Researcher: How does a binder grip a site where charged side chains mingle with aromatic rings and exposed backbone? The target is a bacterial transcription regulator PadR N-terminal domain-containing protein.

Its sequence: MTQRHGFIGEFEQMVLLAVLQLGTAAYGPDISDELEQKANRRVSRGALYSSLDRLKHKGFLRWEIEGATSERGGHPKRRFEVTPAGLKALRAAHQALANLTAGLEEVLG

The starting 84-residue minibinder: PSEEELIKAVSKMVEEIEKLAGLPSGEPEQPVPALLGLYIEYKIEGKEELVEKIDKFISDPEILELIKEKAPEIYKDVEKLKAQ

The two are predicted to dock like this:
């Protein structure tokens, strides 16, 4: 379902937003911390990594291995970025919510 | 064993790996993708003890068949990393 039309679910949107908030420091542990601190969302590491992998396969994230040329003490890790397609999908989701929430301020607060 | 029993075994392996890594753990909604996500991250990070534990677990033919059914695209990434 989600792959066919560029759909991104609520959690996937939060993951993409967390990656954007972190800029050039978007590593797995930091993404996890961002979700907890900004969205009050605790997520297991396996659930986070599988979501990151799915978003990459959808074309909404990319990653590169950072520290591959580091000395032995600087272990390799993945640094994530939102792709242009991911940003476009996020903008579409944000706009759809804005359209549906217009005029509901008294109900939603 | 039934598919349900195999999925529960994968879920237990995910929880075990997370606990061994000193990480917050929980029962994953999609255990197979979660296990493979842990494999990929730890293989890249060079956490060989954790990687070997996952690798031995998924070498079981029934587990491997389940993985190929439930998460074929992520499993391709796992295969690429094993070839390196």
């Amino acid at each position: 379902m989600t792959q066919r039309h560029g759909f991104i679910g609520e959690f996937e949107q939060m993951v993409l937003l967390a990656v954007l908030q972190l800029g050039t420091a978007a590593y797995g542990p930091d993404i996890s911390d961002e979700l907890e601190q900004k969205a009050n969302r605790r997520v297991s590491r396996g659930a986070l990594y599988s979501s990151l992998d799915r978003l990459k396969h959808k074309g909404f994230l990319r990653w590169e291995i950072e520290g591959a040329t580091s000395e032995r003490g600087g272990h390799p890790k993945r640094r994530f970025e939102v792709t242009p397609a991911g940003l476009k999908a996020l903008r579409a989701a944000h706009q759809a919510l804005a359209n549906l929430t217009a005029g509901l301020e008294e109900v939603l607060g | 064993p039934s598919e349900e029993e195999l999925i529960k075994a994968v879920s237990k392996m995910v929880e075990e790996i997370e606990k061994l890594a000193g990480l917050p753990s929980g029962e994953p909604e999609q255990p197979v993708p979660a296990l493979l996500g842990l494999y990929i991250e730890y293989k890249i990070e060079g956490k060989e003890e954790l990687v070997e534990k996952i690798d031995k677990f998924i070498s079981d033919p029934e587990i491997l068949e389940l993985i190929k059914e439930k998460a074929p695209e992520i499993y391709k990434d796992v295969e690429k990393l094993k070839a390196q």

Modeller: Every structure and outcome here comes from computational prediction, with nothing measured in an assay.

Researcher: Binder Gly37, in helix 2, grazes target Tyr49, Ser50, Asp53 and Arg78. Does tyrosine in its place give better predicted affinity?

Modeller: No, far poorer predicted affinity. The mutant has no reliable pose, probably because a ring cannot fit so close to the target helix.

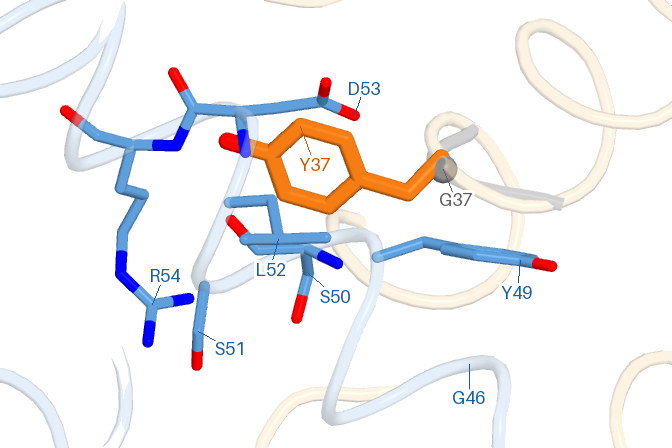
Tyrosine in place of Gly37, overlaid on the earlier pose near target Tyr49, Ser50 and Asp53, with the old residue gray, the new orange and the target's blue. Dashes in these pictures mark polar contacts in a single prediction; the text counts only contacts that most of the models share.

Researcher: Binder Asp77, in helix 5, salt-bridges target Lys56 and hydrogen-bonds to His57. Does tyrosine there sacrifice modelled binding strength?

Modeller: No, predicted strength is roughly preserved, and the baseline stays. The ring meets target Trp63, perhaps offsetting the lost polar contacts.

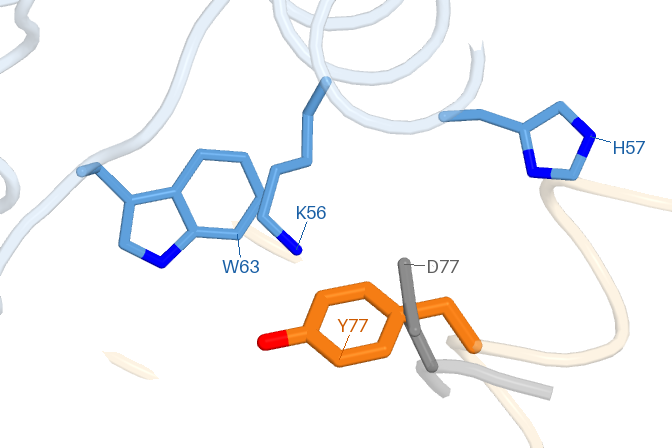
Tyrosine in place of Asp77, near target Lys56, His57 and Trp63.

Researcher: Binder Glu18, in helix 1, hydrogen-bonds to target Gly46's backbone. Binder Ile44, in helix 2, contacts target Trp63, Ile65, Pro76, Lys77 and Arg78. True or false: arginine in place of Glu18 with leucine in place of Ile44 boosts predicted affinity.

Modeller: False; predicted affinity falls steeply. No dependable pose emerges. Repulsion from target Arg45 may contribute, but the replacements cannot be separated.

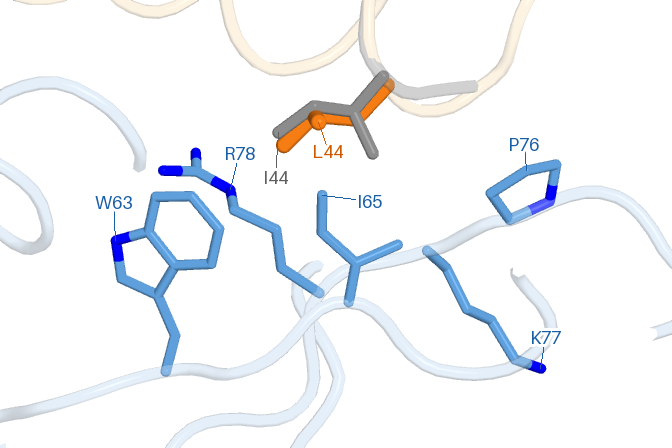
Leucine in place of Ile44, overlaid on the earlier pose near target Trp63 and Ile65.

Researcher: Characterise the effect of valine in place of that same Ile44.

Modeller: Favourable: predicted binding improves, making this the baseline. Valine keeps target Ile65, Lys77 and Arg78, and binder Ile40 now reaches that arginine. The shorter side chain may let the helix sit closer.

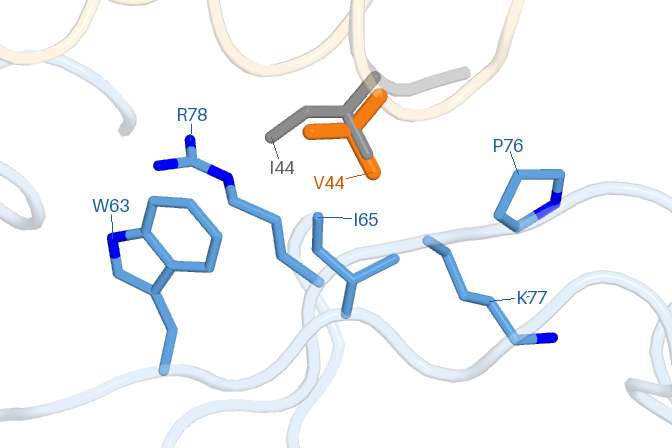
Valine in place of Ile44, near target Ile65, Lys77 and Arg78.

Researcher: Binder Leu38, in helix 2, rests against target Arg45, Gly46 and Tyr49. Does arginine in its place give better predicted affinity?

Modeller: No, much poorer predicted affinity, with no settled pose. Burying a positive charge beside target Arg45 is probably costly.

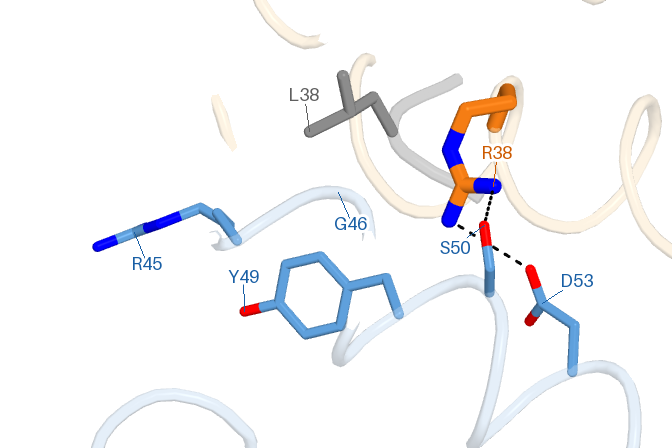
Arginine in place of Leu38, near target Arg45, Gly46 and Tyr49.

Researcher: Does leucine in place of Val44, against target Ile65, Lys77 and Arg78, sacrifice modelled strength?

Modeller: Yes, predicted strength drops. Leucine contacts target Pro76 and Lys77 but loses Ile65 and Arg78, and binder Asp77 loses its salt bridge. The longer shape seems to fit less well.

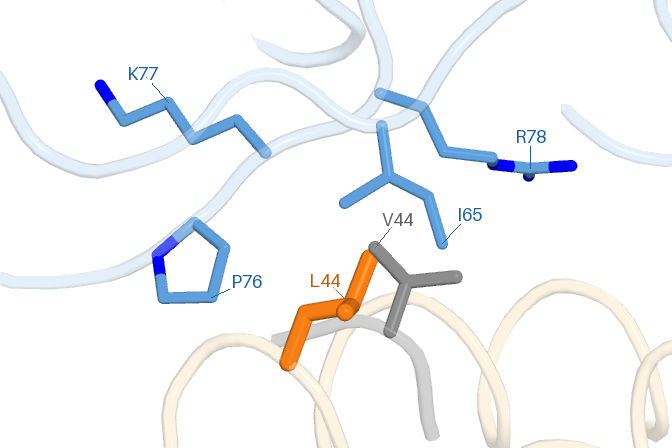
Leucine in place of Val44, near target Pro76 and Lys77.

Researcher: In helix 2, binder Ala34 touches target Gly46, while binder Glu41 contacts target Tyr49 and salt-bridges Arg78. True or false: proline in place of Ala34 with methionine in place of Glu41 boosts predicted affinity.

Modeller: False; computed affinity drops sharply, and the pose is uncertain. Proline may distort the helix and methionine cannot form the salt bridge; either could be responsible.

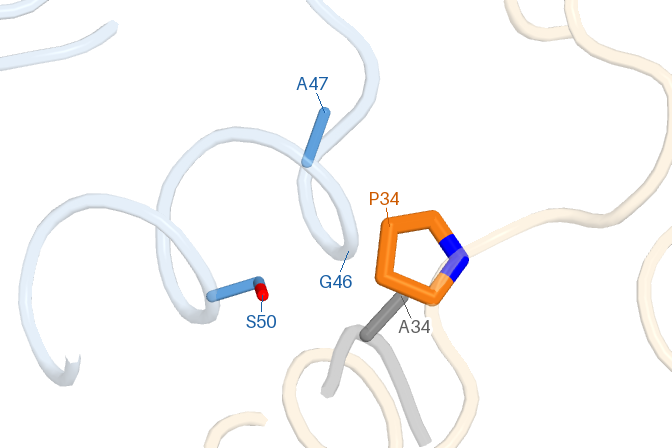
Proline in place of Ala34, near target Gly46, Ala47 and Ser50.

Researcher: Binder Ile40, in helix 2, contacts target Arg78; binder Ile74, in helix 5, contacts target Asp53. Characterise glutamine in place of Ile40 with lysine in place of Ile74.

Modeller: Unfavourable: predicted binding suffers greatly. Lysine salt-bridges target Asp53, but glutamine makes little contact and binder Asp77 loses target Lys56. The new charge pair probably cannot repay the lost hydrophobic surface.

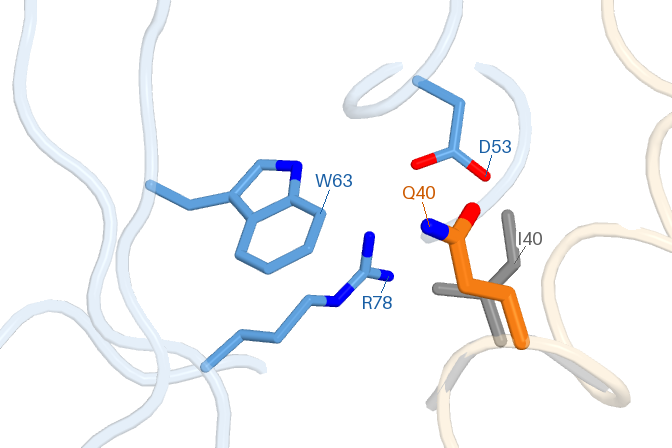
Glutamine in place of Ile40, near target Asp53, Trp63 and Arg78.

Researcher: Binder Glu45, in helix 2, brushes target His75 and Pro76. Does tyrosine there give better predicted affinity?

Modeller: No, poorer predicted affinity. Tyrosine reaches target Pro29 and the pose shifts. Binder Leu38 and Glu41 both leave target Tyr49, a likely cause.

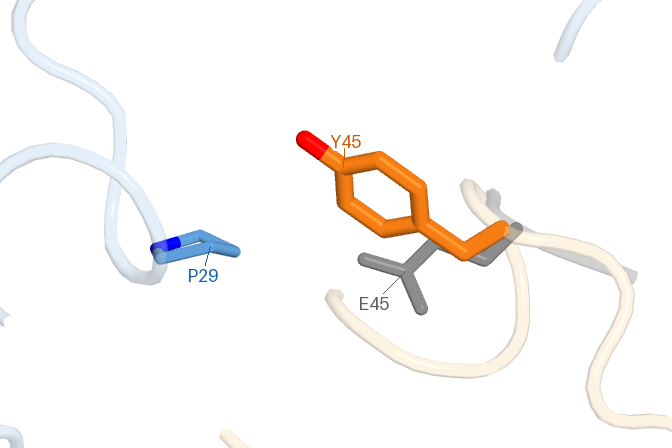
Tyrosine in place of Glu45, near target Pro29, with the old binder overlaid on the new pose.

Researcher: Binder Pro24, in a loop, has no lasting contact; binder Pro33, in helix 2, grazes target Ser50. Does glutamate in place of Pro24 with aspartate in place of Pro33 sacrifice modelled strength?

Modeller: No, predicted strength improves, and both join the baseline. Aspartate contacts target Ser50 and salt-bridges Arg54, which also hydrogen-bonds to binder Gln30. Glutamate only skims target Ser44. Acids plausibly suit this arginine-rich surface, though neither earns sole credit.

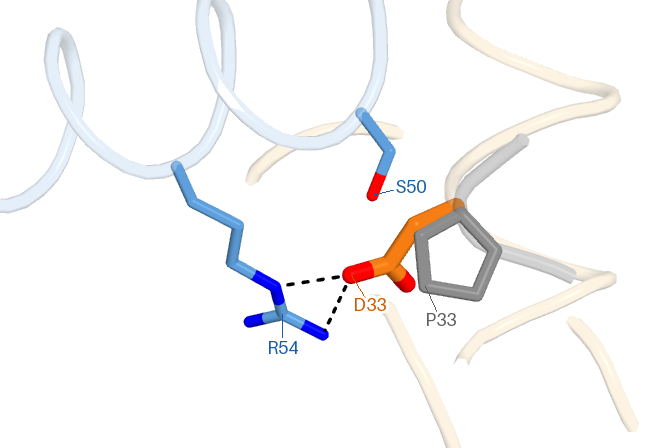
Aspartate in place of Pro33, near target Ser50 and Arg54.

Researcher: Binder Glu18 now hydrogen-bonds to target Ser44 and Gly46, and binder Ala34 touches that glycine. True or false: methionine in place of Glu18 with glutamate in place of Ala34 boosts predicted affinity.

Modeller: False; predicted affinity is far lower. The new glutamate salt-bridges target Arg45, but in a different pose, and methionine hardly engages. Lost hydrogen bonds or crowding at the glycine could explain it.

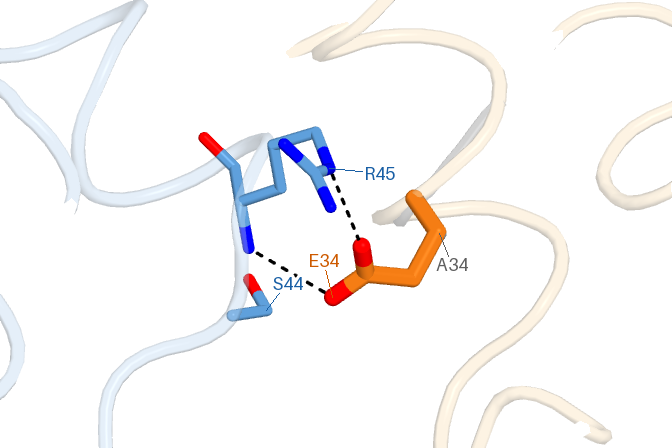
Glutamate in place of Ala34, near target Ser44 and Arg45, with the old binder overlaid on the new pose.

Researcher: Binder Leu38 covers target Arg45, Gly46 and Tyr49; binder Lys70, in helix 4, has no regular target partner. Characterise isoleucine in place of Leu38 with glutamate in place of Lys70.

Modeller: Unfavourable: modelled binding suffers. Isoleucine only grazes leucine's partners, and glutamate scarcely reaches target Arg54. Branching nearer the backbone may loosen packing, although this mutant does not isolate that.

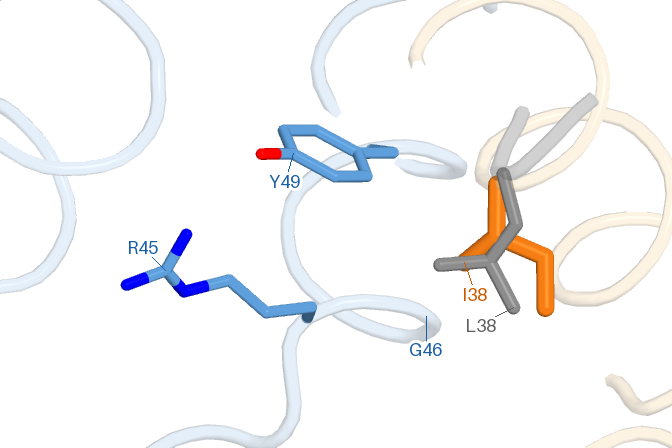
Isoleucine in place of Leu38, near target Arg45, Gly46 and Tyr49.

Researcher: Binder Asp33 engages target Ser50 and Arg54; binder Asp77 engages target Lys56 and His57. Does proline in place of Asp33 with glutamate in place of Asp77 give better predicted affinity?

Modeller: No, about equal predicted affinity, so the baseline stands. Glutamate keeps the bridge to target Lys56, while the one to Arg54 disappears. The contacts do not explain why that loss is tolerated.

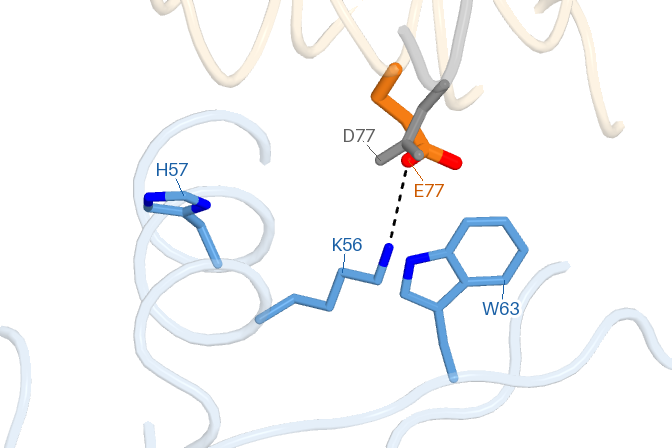
Glutamate in place of Asp77, near target Lys56, His57 and Trp63.

Researcher: Binder Glu18 still bonds to target Ser44 and Gly46, and binder Asp33 to target Arg54. Does leucine in place of Glu18 with glutamate in place of Asp33 sacrifice modelled strength?

Modeller: Yes, predicted strength is sacrificed. The bridge to target Arg54 survives, but binder Gln30 loses its bond there. Leucine's side chain cannot hydrogen-bond, which probably contributes.

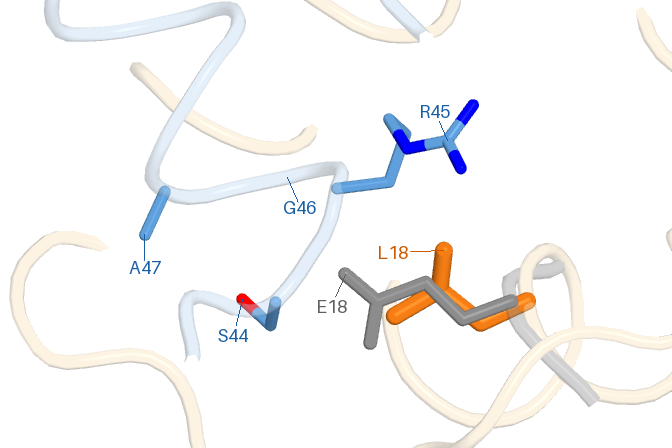
Leucine in place of Glu18, near target Ser44, Arg45 and Gly46.

Researcher: Binder Val44 currently contacts target Ile65, Pro76, Lys77 and Arg78. True or false: isoleucine in its place boosts predicted affinity.

Modeller: False; predicted affinity goes down. Isoleucine adds target Trp63, but binder Ile40 loses that ring and binder Glu18 loses target Ser44. Extra bulk here seems to cost contacts elsewhere.

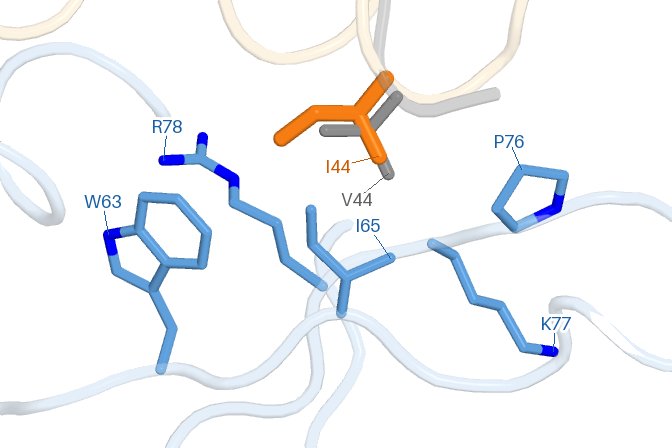
Isoleucine in place of Val44, near target Trp63, Ile65 and Arg78.

Researcher: Binder Ala34 sits against target Gly46, and binder Ile74 against target Asp53. Characterise serine in place of Ala34 with leucine in place of Ile74.

Modeller: Favourable: predicted binding improves, and both enter the baseline. Serine keeps target Gly46, leucine spans target Asp53 and Arg54, and binder Ile40 gains that aspartate. Broader packing may outweigh the hydrogen bonds lost elsewhere, though either replacement could be responsible.

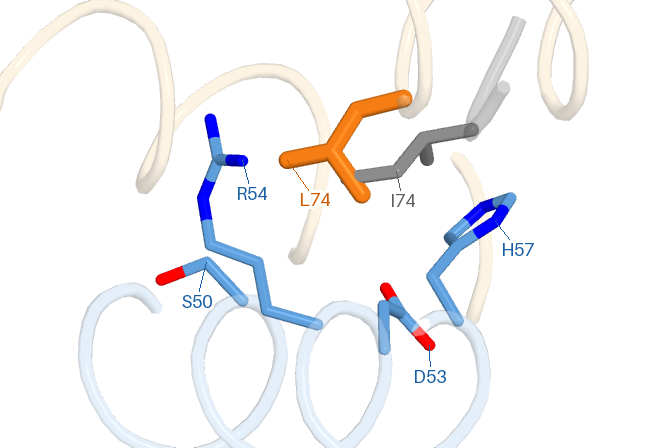
Leucine in place of Ile74, near target Asp53 and Arg54.

Researcher: Binder Leu38 still covers target Arg45, Gly46 and Tyr49, while binder Glu45 skims target Tyr49 and His75 through Lys77. Does tyrosine in place of Leu38 with aspartate in place of Glu45 give better predicted affinity?

Modeller: No, far poorer predicted affinity. Tyrosine keeps leucine's partners and hydrogen-bonds to target Gly46's backbone; aspartate's backbone bonds to target His75. However, binder Glu18 loses target Gly46 and binder Leu74 loses target Arg54. The ring may disturb the wider fit.

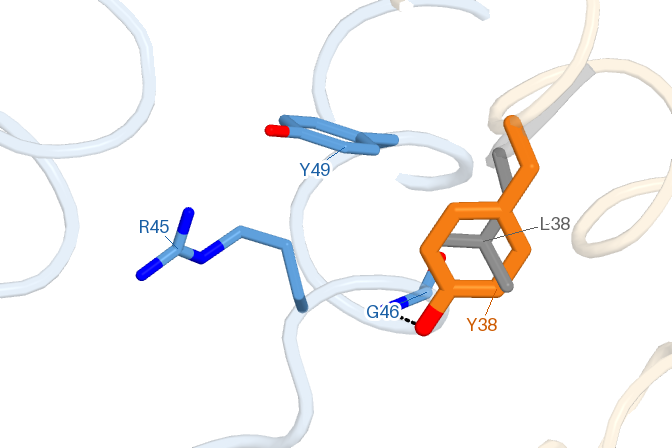
Tyrosine in place of Leu38, near target Arg45, Gly46 and Tyr49.

Researcher: Which design is best overall?

Modeller: The one carrying Glu24, Asp33, Ser34, Val44 and Leu74, predicted to bind far better than the start.

Its sequence: PSEEELIKAVSKMVEEIEKLAGLESGEPEQPVDSLLGLYIEYKVEGKEELVEKIDKFISDPEILELIKEKAPELYKDVEKLKAQ

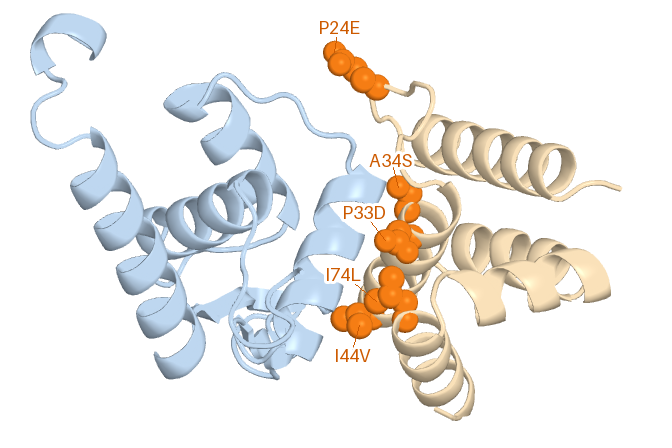
The final complex, with the target pale blue, the binder pale orange and the replaced side chains as orange spheres.

Researcher: What does this target want from a binder?

Modeller: The predictions favour a closely fitting helix 2: a small residue at 34 against target Gly46, glycine at 37, leucine at 38 over target Tyr49, and compact valine at 44 beside target Ile65. Hydrophobic binder residues at 40 and 74 lie against target Asp53.

Around that core they favour acids. Binder Glu18 bonds to target Gly46's backbone, while binder Glu24, Asp33 and Glu41 pair with target Arg42, Arg54 and Arg78 respectively, though their separate contributions are uncertain. Binder position 77 appears tolerant.

They disfavour tyrosine at binder positions 37 or 45, arginine at 38 and larger aliphatic side chains at 44. Paired replacements also caution against giving up binder Glu18, or trading snug packing for a new polar contact.